Editing a minibinder against an archaeal DUF120 protein

Target, a DUF120 domain-containing protein from Candidatus Bathyarchaeota archaeon: MHFKYSRYTTLYGLIVSGRGVASKFTSYRWFKEFIRDRFGFTPTPGTLNILLAPRSSIILQKILSNPNLGVKLEPPEGFKPAVLFKASILGVPSALVHPIIEGRRIELAEFVSPVNFRRSFNLKDLTPILVQLDIDK

Starting binder, 71 residues in three helices: MSAREKFEKLLKELKKLENEFSKKGSKKILKALEKVYKDISEVAKELKKSGDIDFMVNQLSKIQAEAEKEQ

The predicted pose of the binder on its target:
Amino acid sequence: MHFKYSRYTTLYGLIVSGRGVASKFTSYRWFKEFIRDRFGFTPTPGTLNILLAPRSSIILQKILSNPNLGVKLEPPEGFKPAVLFKASILGVPSALVHPIIEGRRIELAEFVSPVNFRRSFNLKDLTPILVQLDIDK
Amino acid sequence: MSAREKFEKLLKELKKLENEFSKKGSKKILKALEKVYKDISEVAKELKKSGDIDFMVNQLSKIQAEAEKEQ
Repeated sequence: MHFKYSRYTTLYGLIVSGRGVASKFTSYRWFKEFIRDRFGFTPTPGTLNILLAPRSSIILQKILSNPNLGVKLEPPEGFKPAVLFKASILGVPSALVHPIIEGRRIELAEFVSPVNFRRSFNLKDLTPILVQLDIDK
Repeated sequence: MSAREKFEKLLKELKKLENEFSKKGSKKILKALEKVYKDISEVAKELKKSGDIDFMVNQLSKIQAEAEKEQ
């Protein structure tokens, strides 16, 4: 087993409903292949959307401001570029997907996962959720 | 106990269980997490009816700050 000395941070938030920008990516084969290749899982359709607590939003903003962090997604024509980070939610390998869009609210974070958390864990809107974010590549 | 007090108590329990799960994931801890998630979801529904999303997000920041000081 390979032990990793990567830097981890915990993000805190509330589960929210709504269509995010990254959720559109999840129905396409090119995106599923990208996630499988770079993150080691096949995402289910849709995203888990989280309204980040103010302290977590500040932490994520700092992480996103560092161009040396994250996995860059250069998509086909018609799609926005994104930066991604490895994450863990309830022990399930996941990924933060942050589309590069002018005016995007950082506190509205989108995650892809191999499971549908709402269904698999019966998670409802406004349920608190903790996300371990791996800021190492 | 008020909905706000229940939320605070359950959030502290959630943080504790998440910390234990991150150190050594087990089915027993995961089942405890699932129960806490179910309970806190019911309380969150009550707080939503009173229009108090700001209370919930501020409590998350507060408990996050406390966790960071304990590290």

The site centered on target strands carrying Y12, L14 and L126 through L130. It was bordered by a helical stretch at P54, R55 and S56 and by loops holding L90 and K124. All structures here, and every gain, loss or tie, were computed rather than measured. Each trial edited the binder and was compared with the incumbent, the best design up to that point.

Trial 1 made V57I in helix 3, where the valine rested on target P54. The edit was predicted to boost binding and was carried forward. Isoleucine contacted target L14, L51 and A53 instead, so its extra carbon probably reached further into a nonpolar patch.

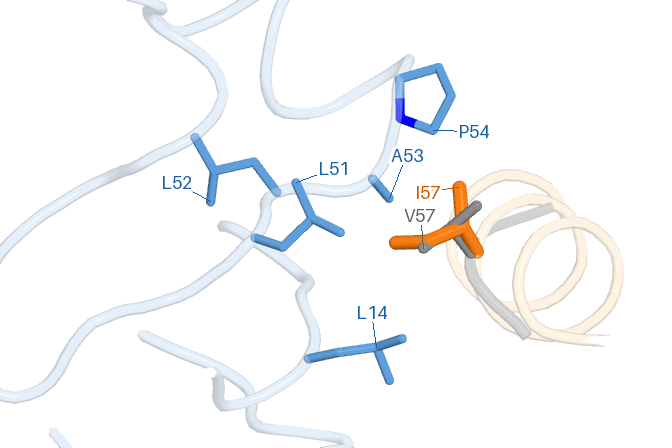
V57I near target L14, L51, A53 and P54, with the old side chain gray, the new one orange and target residues blue. Throughout, dashed lines are the polar contacts of just the one model drawn; a bond that most other predictions lack is treated as absent in the text.

Trial 2 tested Y37Q in helix 2. The tyrosine lay against target L90, L123, T127 and I129. This was predicted to diminish binding. Glutamine kept L90 and hydrogen-bonded to the target backbone at P128, but binder S41 lost its bond to target T127, and binder F21 and I57 lost some packing. One new hydrogen bond apparently could not replace the ring's broad coverage.

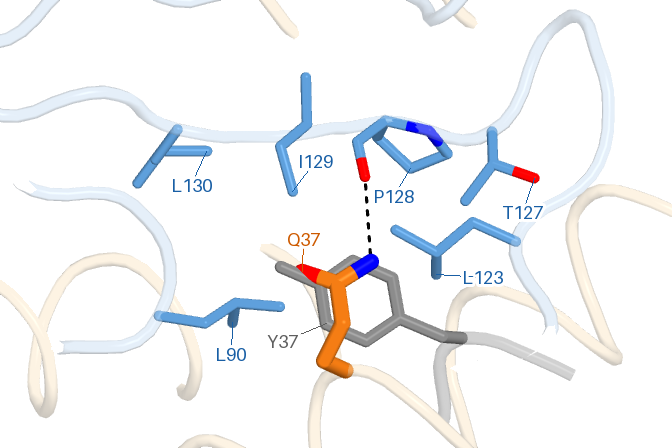
Y37Q among target L90, L123 and T127 through L130.

In trial 3, S61D replaced a helix 3 serine that hydrogen-bonded to the backbone of target R55. Predicted binding was about unchanged, and the incumbent stayed. Aspartate kept the bond and leaned on target P54 and R55, while binder Q64 and E68 gave up some contact with target S56 and R55, respectively. The gains and losses may have canceled.

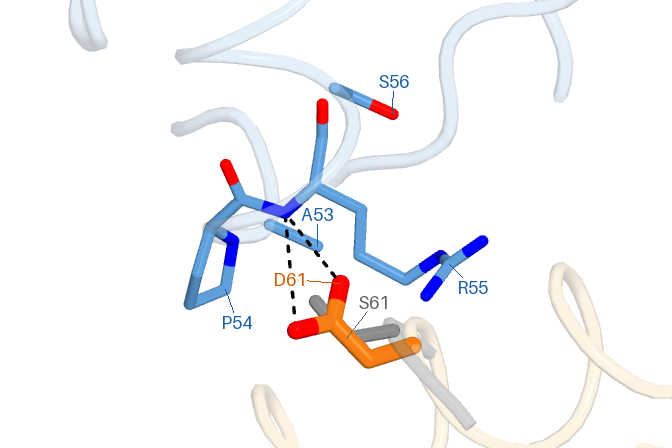
S61D beside target A53, P54, R55 and S56.

Trial 4 combined A65Q+A67G+E68P in helix 3. A65 touched target R55, A67 grazed target Y12, and E68 formed a salt bridge with R55. Together the edits were predicted to diminish binding sharply. Q65 found no stable partner, G67 and P68 only brushed target I59 and T9, and binder I57 lost target L51. Glycine and proline both tend to disrupt helices, and the salt bridge was gone, but no single edit could be blamed.

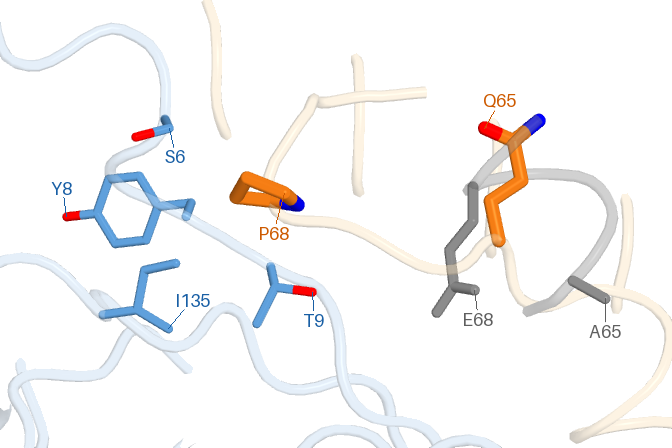
E68P and A65Q near target S6, Y8, T9 and I135, with the old binder overlaid on the new pose.

Trial 5 was L33Y, at a helix 2 leucine touching target L90. The model predicted greatly diminished binding. Tyrosine still touched L90, so the contacts did not explain the drop. The larger ring may have fit poorly there.

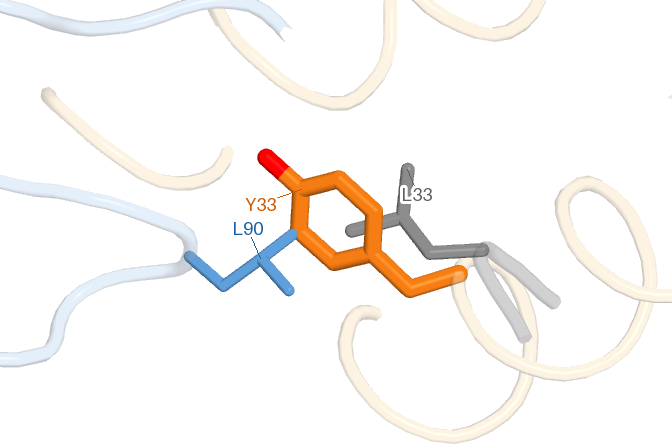
L33Y next to target L90.

Trial 6 returned to the serine bonded to the target R55 backbone, with S61F. Binding was predicted to diminish steeply, and the binder could not be placed reliably. Since serine and aspartate both worked here, the position probably needed a compact side chain able to hydrogen-bond, and phenylalanine is neither compact nor polar.

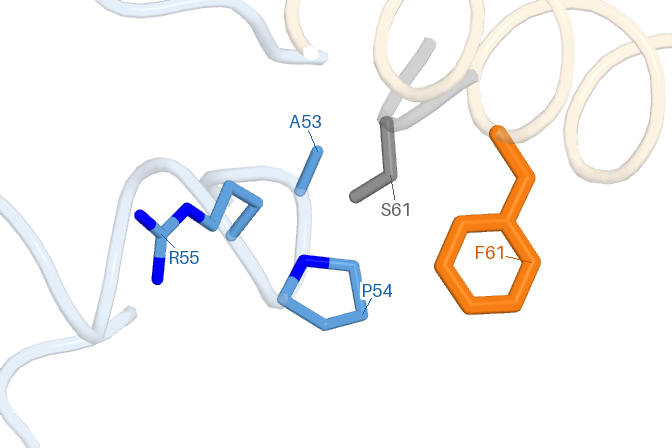
S61F beside target A53, P54 and R55.

Trial 7 made L60I in helix 3, where leucine sat over target G13 and L14. The swap was predicted to diminish binding severely. Isoleucine touched target Y12, L14 and P128, while binder I57 lost target L51 and A53, and binder S61 lost its backbone bond. Isoleucine branches closer to the main chain than leucine does, which may have shifted the helix on the target.

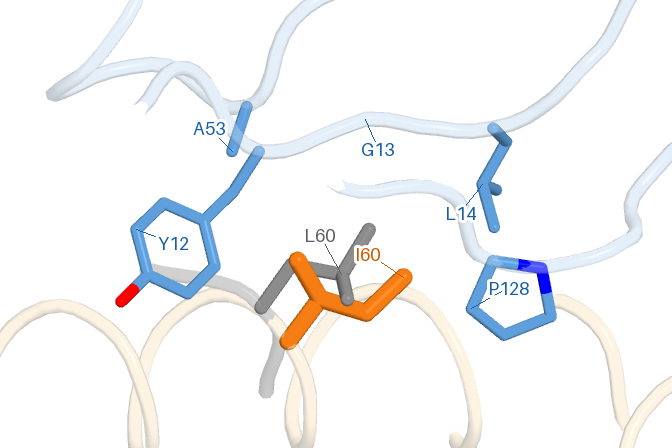
L60I among target Y12, G13, L14, A53 and P128.

Trial 8 tested Q64V in helix 3. The glutamine hydrogen-bonded to the target backbone at T10 and S56 and to the S56 side chain, and lay against target Y12, R55 and S56. A large loss of binding was predicted, with no dependable model of the complex. Valine is short and has no polar group, so it presumably could not replace that network.

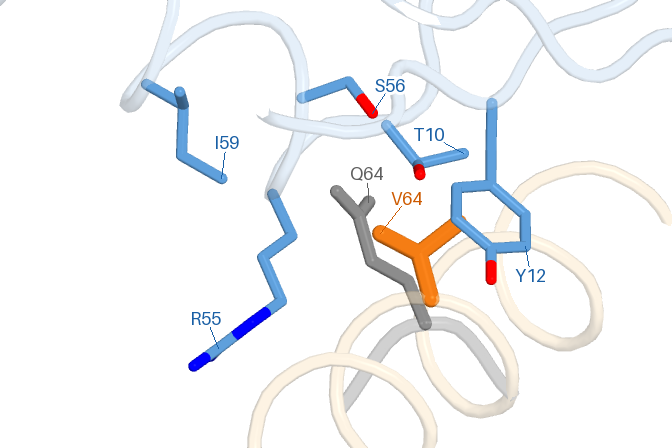
Q64V near target T10, Y12, R55, S56 and I59, with the variant overlaid on the earlier pose.

In trial 9, E68W replaced the glutamate that lay against target R55 and paired with its charge. This was predicted to diminish binding greatly, and the binder's placement became uncertain. Losing the salt bridge was a plausible cause, though tryptophan's bulk could also have mattered.

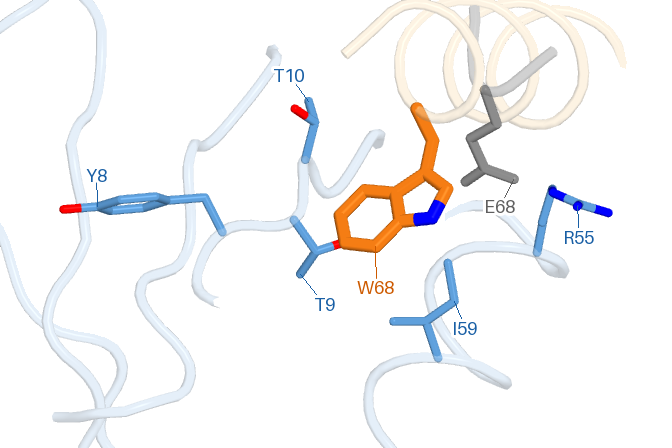
E68W near target Y8, T9, T10, R55 and I59, with the variant overlaid on the earlier pose.

Trial 10 made one edit per helix, E18Q+A44I+L60D. The old residues touched target L130, L126 and the G13 and L14 pair, respectively. Predicted binding diminished drastically, and no trustworthy pose emerged. Burying a charge on the nonpolar surface under position 60 would be costly, but the other edits may have contributed.

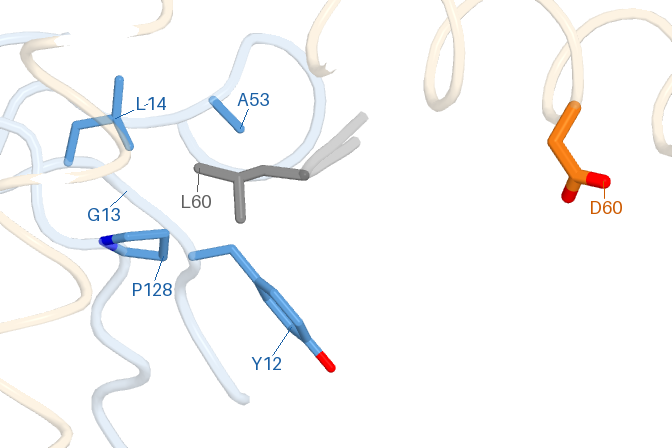
L60D near target Y12, G13, L14, A53 and P128, with the variant overlaid on the earlier pose.

Trial 11 tested Y37L+M56Y+I57F. Y37 covered target L90, L123, T127 and I129, M56 touched target L126, and I57 met target L14, L51 and A53. The set was predicted to diminish binding heavily and gave no reliable pose. Removing a ring from helix 2 and adding two to helix 3 likely spoiled the fit, though the effects could not be separated.

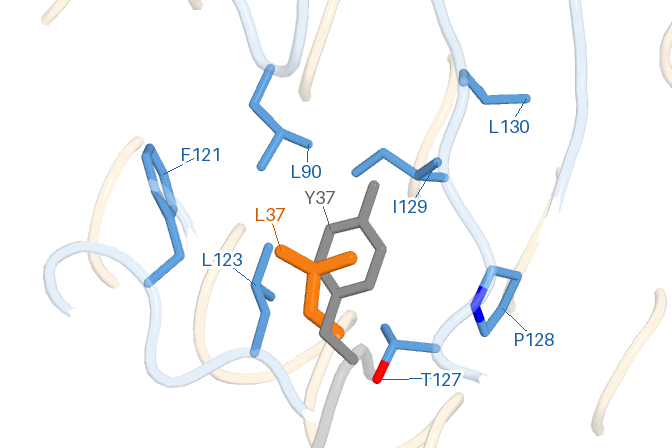
Y37L among target L90, F121, L123 and T127 through L130.

Trial 12 was L11I, at a helix 1 leucine that only grazed target P128. The prediction was for diminished binding. Isoleucine sat more firmly on P128 and binder S61 gained target P54, but binder I63 and A65 lost target Y12 and R55. The new branching may have nudged the helices against each other, costing contacts further away.

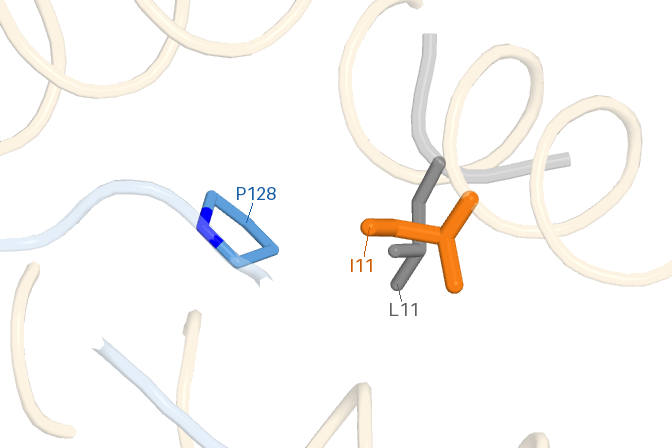
L11I next to target P128.

Trial 13 made A44T in helix 2, where alanine rested on target L126. Binding was predicted to hold about steady, and the edit was not kept. Threonine only skimmed target D125, L126 and P128, suggesting room for a slightly larger residue but little benefit.

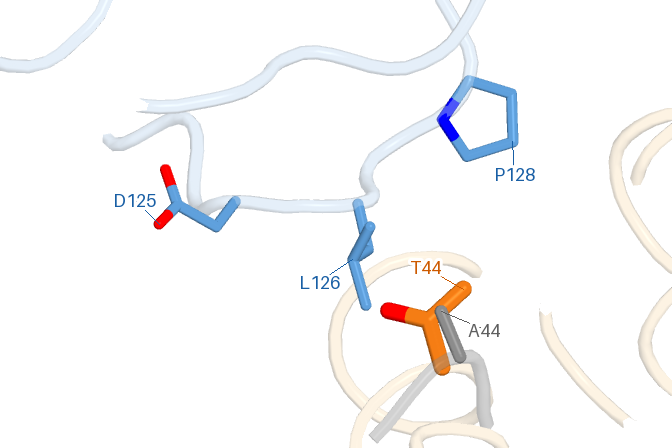
A44T beside target D125, L126 and P128.

Trial 14 combined E18R+Q64L+E68L. E18 touched target L130, Q64 hydrogen-bonded to target T10 and S56, and E68 paired with target R55. Binding was predicted to diminish markedly, with no credible placement of the binder. Leucines can supply neither the hydrogen bonds nor the salt bridge, a reading consistent with trials 8 and 9. The part played by R18 remained unknown.

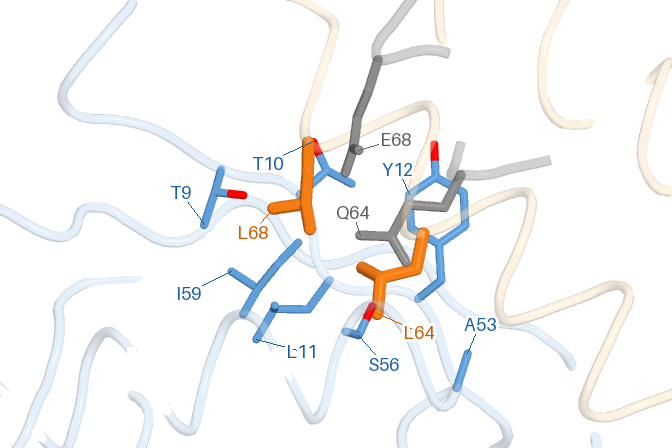
Q64L and E68L near target T9 through Y12, A53, S56 and I59, with the variant overlaid on the earlier pose.

Trial 15 tested E18N+S22H+S61D. In helix 1, E18 touched target L130 and S22 had no lasting partner, while in helix 3, S61 bonded to the target R55 backbone. The combination was predicted to boost binding, and all three edits joined V57I in the incumbent. N18 kept L130, H22 reached target Y8 and Q132, and D61 behaved as in trial 3. Binder S41 and L60 gained packing on target T127 and A53, while binder I57 lost target L14 and L51. Because S61D alone had been neutral, the gain probably involved the helix 1 edits, separately or in concert with it.

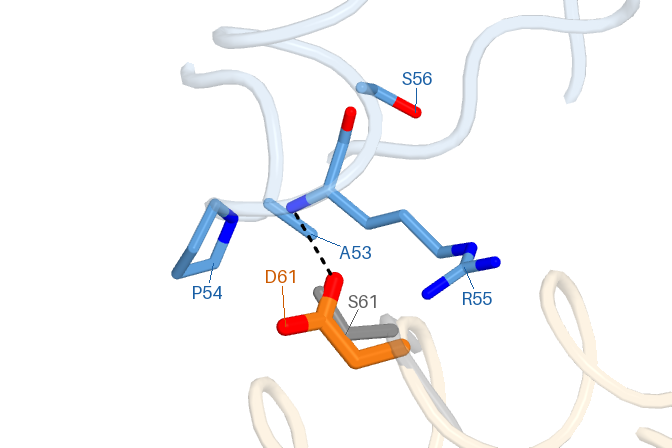
S61D with target A53, P54, R55 and S56.

In trial 16, S41E replaced a helix 2 serine that nestled against target T127 and hydrogen-bonded to it. This was predicted to diminish binding strongly. Glutamate touched target K124 instead, without a salt bridge. Binder I57 regained target L14, but binder L60 lost target A53. The longer, charged side chain probably did not fit where the small hydroxyl had met T127.

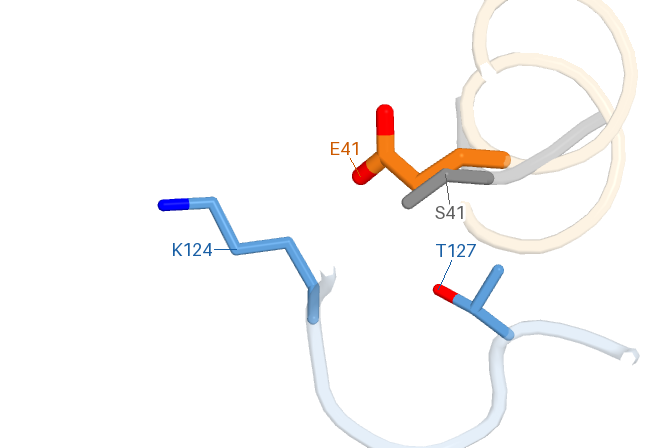
S41E beside target K124 and T127.

Trial 17 made K45Q, at a helix 2 lysine with no consistent target contact. The edit was predicted to boost binding and was kept. Glutamine lay against target K124 and hydrogen-bonded to the backbone of target D125. Removing a positive charge near K124 may also have helped.

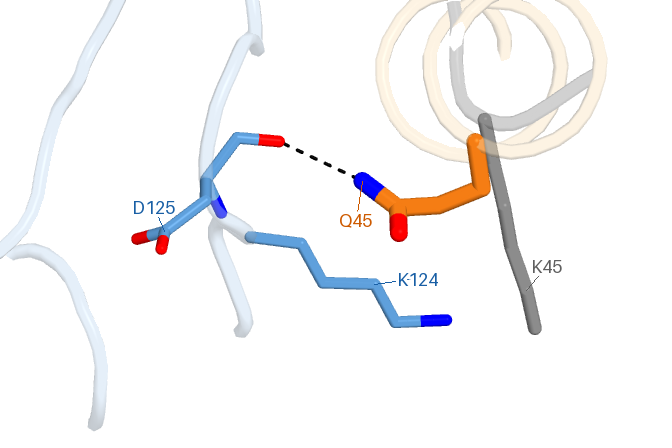
K45Q beside target K124 and D125.

The best design overall came from trial 17 and carried E18N+S22H+K45Q+V57I+S61D. It was predicted to bind far better than the start, with a confidently modeled interface. In that model, binder I57 rested on target P54 and the H22 contacts were no longer evident, so the explanations for those edits remained tentative.

Final binder: MSAREKFEKLLKELKKLNNEFHKKGSKKILKALEKVYKDISEVAQELKKSGDIDFMINQLDKIQAEAEKEQ

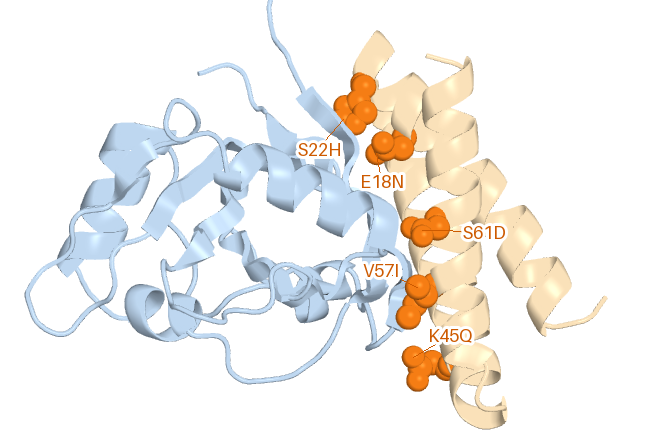
The final complex, with the target pale blue, the binder pale orange and side chains that differ from the start as orange spheres.

For this target, the predictions favored a closely fitted nonpolar center. On the binder, that meant tyrosine at 37 against target L90 and I129, leucine at 33 on target L90, leucine at 60 over target G13 and L14, and isoleucine at 57 near target P54. Binder F7 and I40 covered target P128, and binder I53 and M56 helped cover target L126, although none of these four was edited alone.

Around that center, the predictions favored polar side chains that reached specific target partners, often backbone atoms. These were serine at binder position 41 for T127, glutamine at 45 for D125, serine or aspartate at 61 for R55, glutamine at 64 for T10 and S56, and glutamate at 68 for the charge of R55. Binder N18 and H22 were supported only as part of a combination. The changes to avoid were new aromatic bulk at binder positions 33, 61 or 68, leucine-to-isoleucine swaps at 11 or 60, a long acidic side chain at 41, and loss of the ring at 37 or the polar groups at 64 and 68.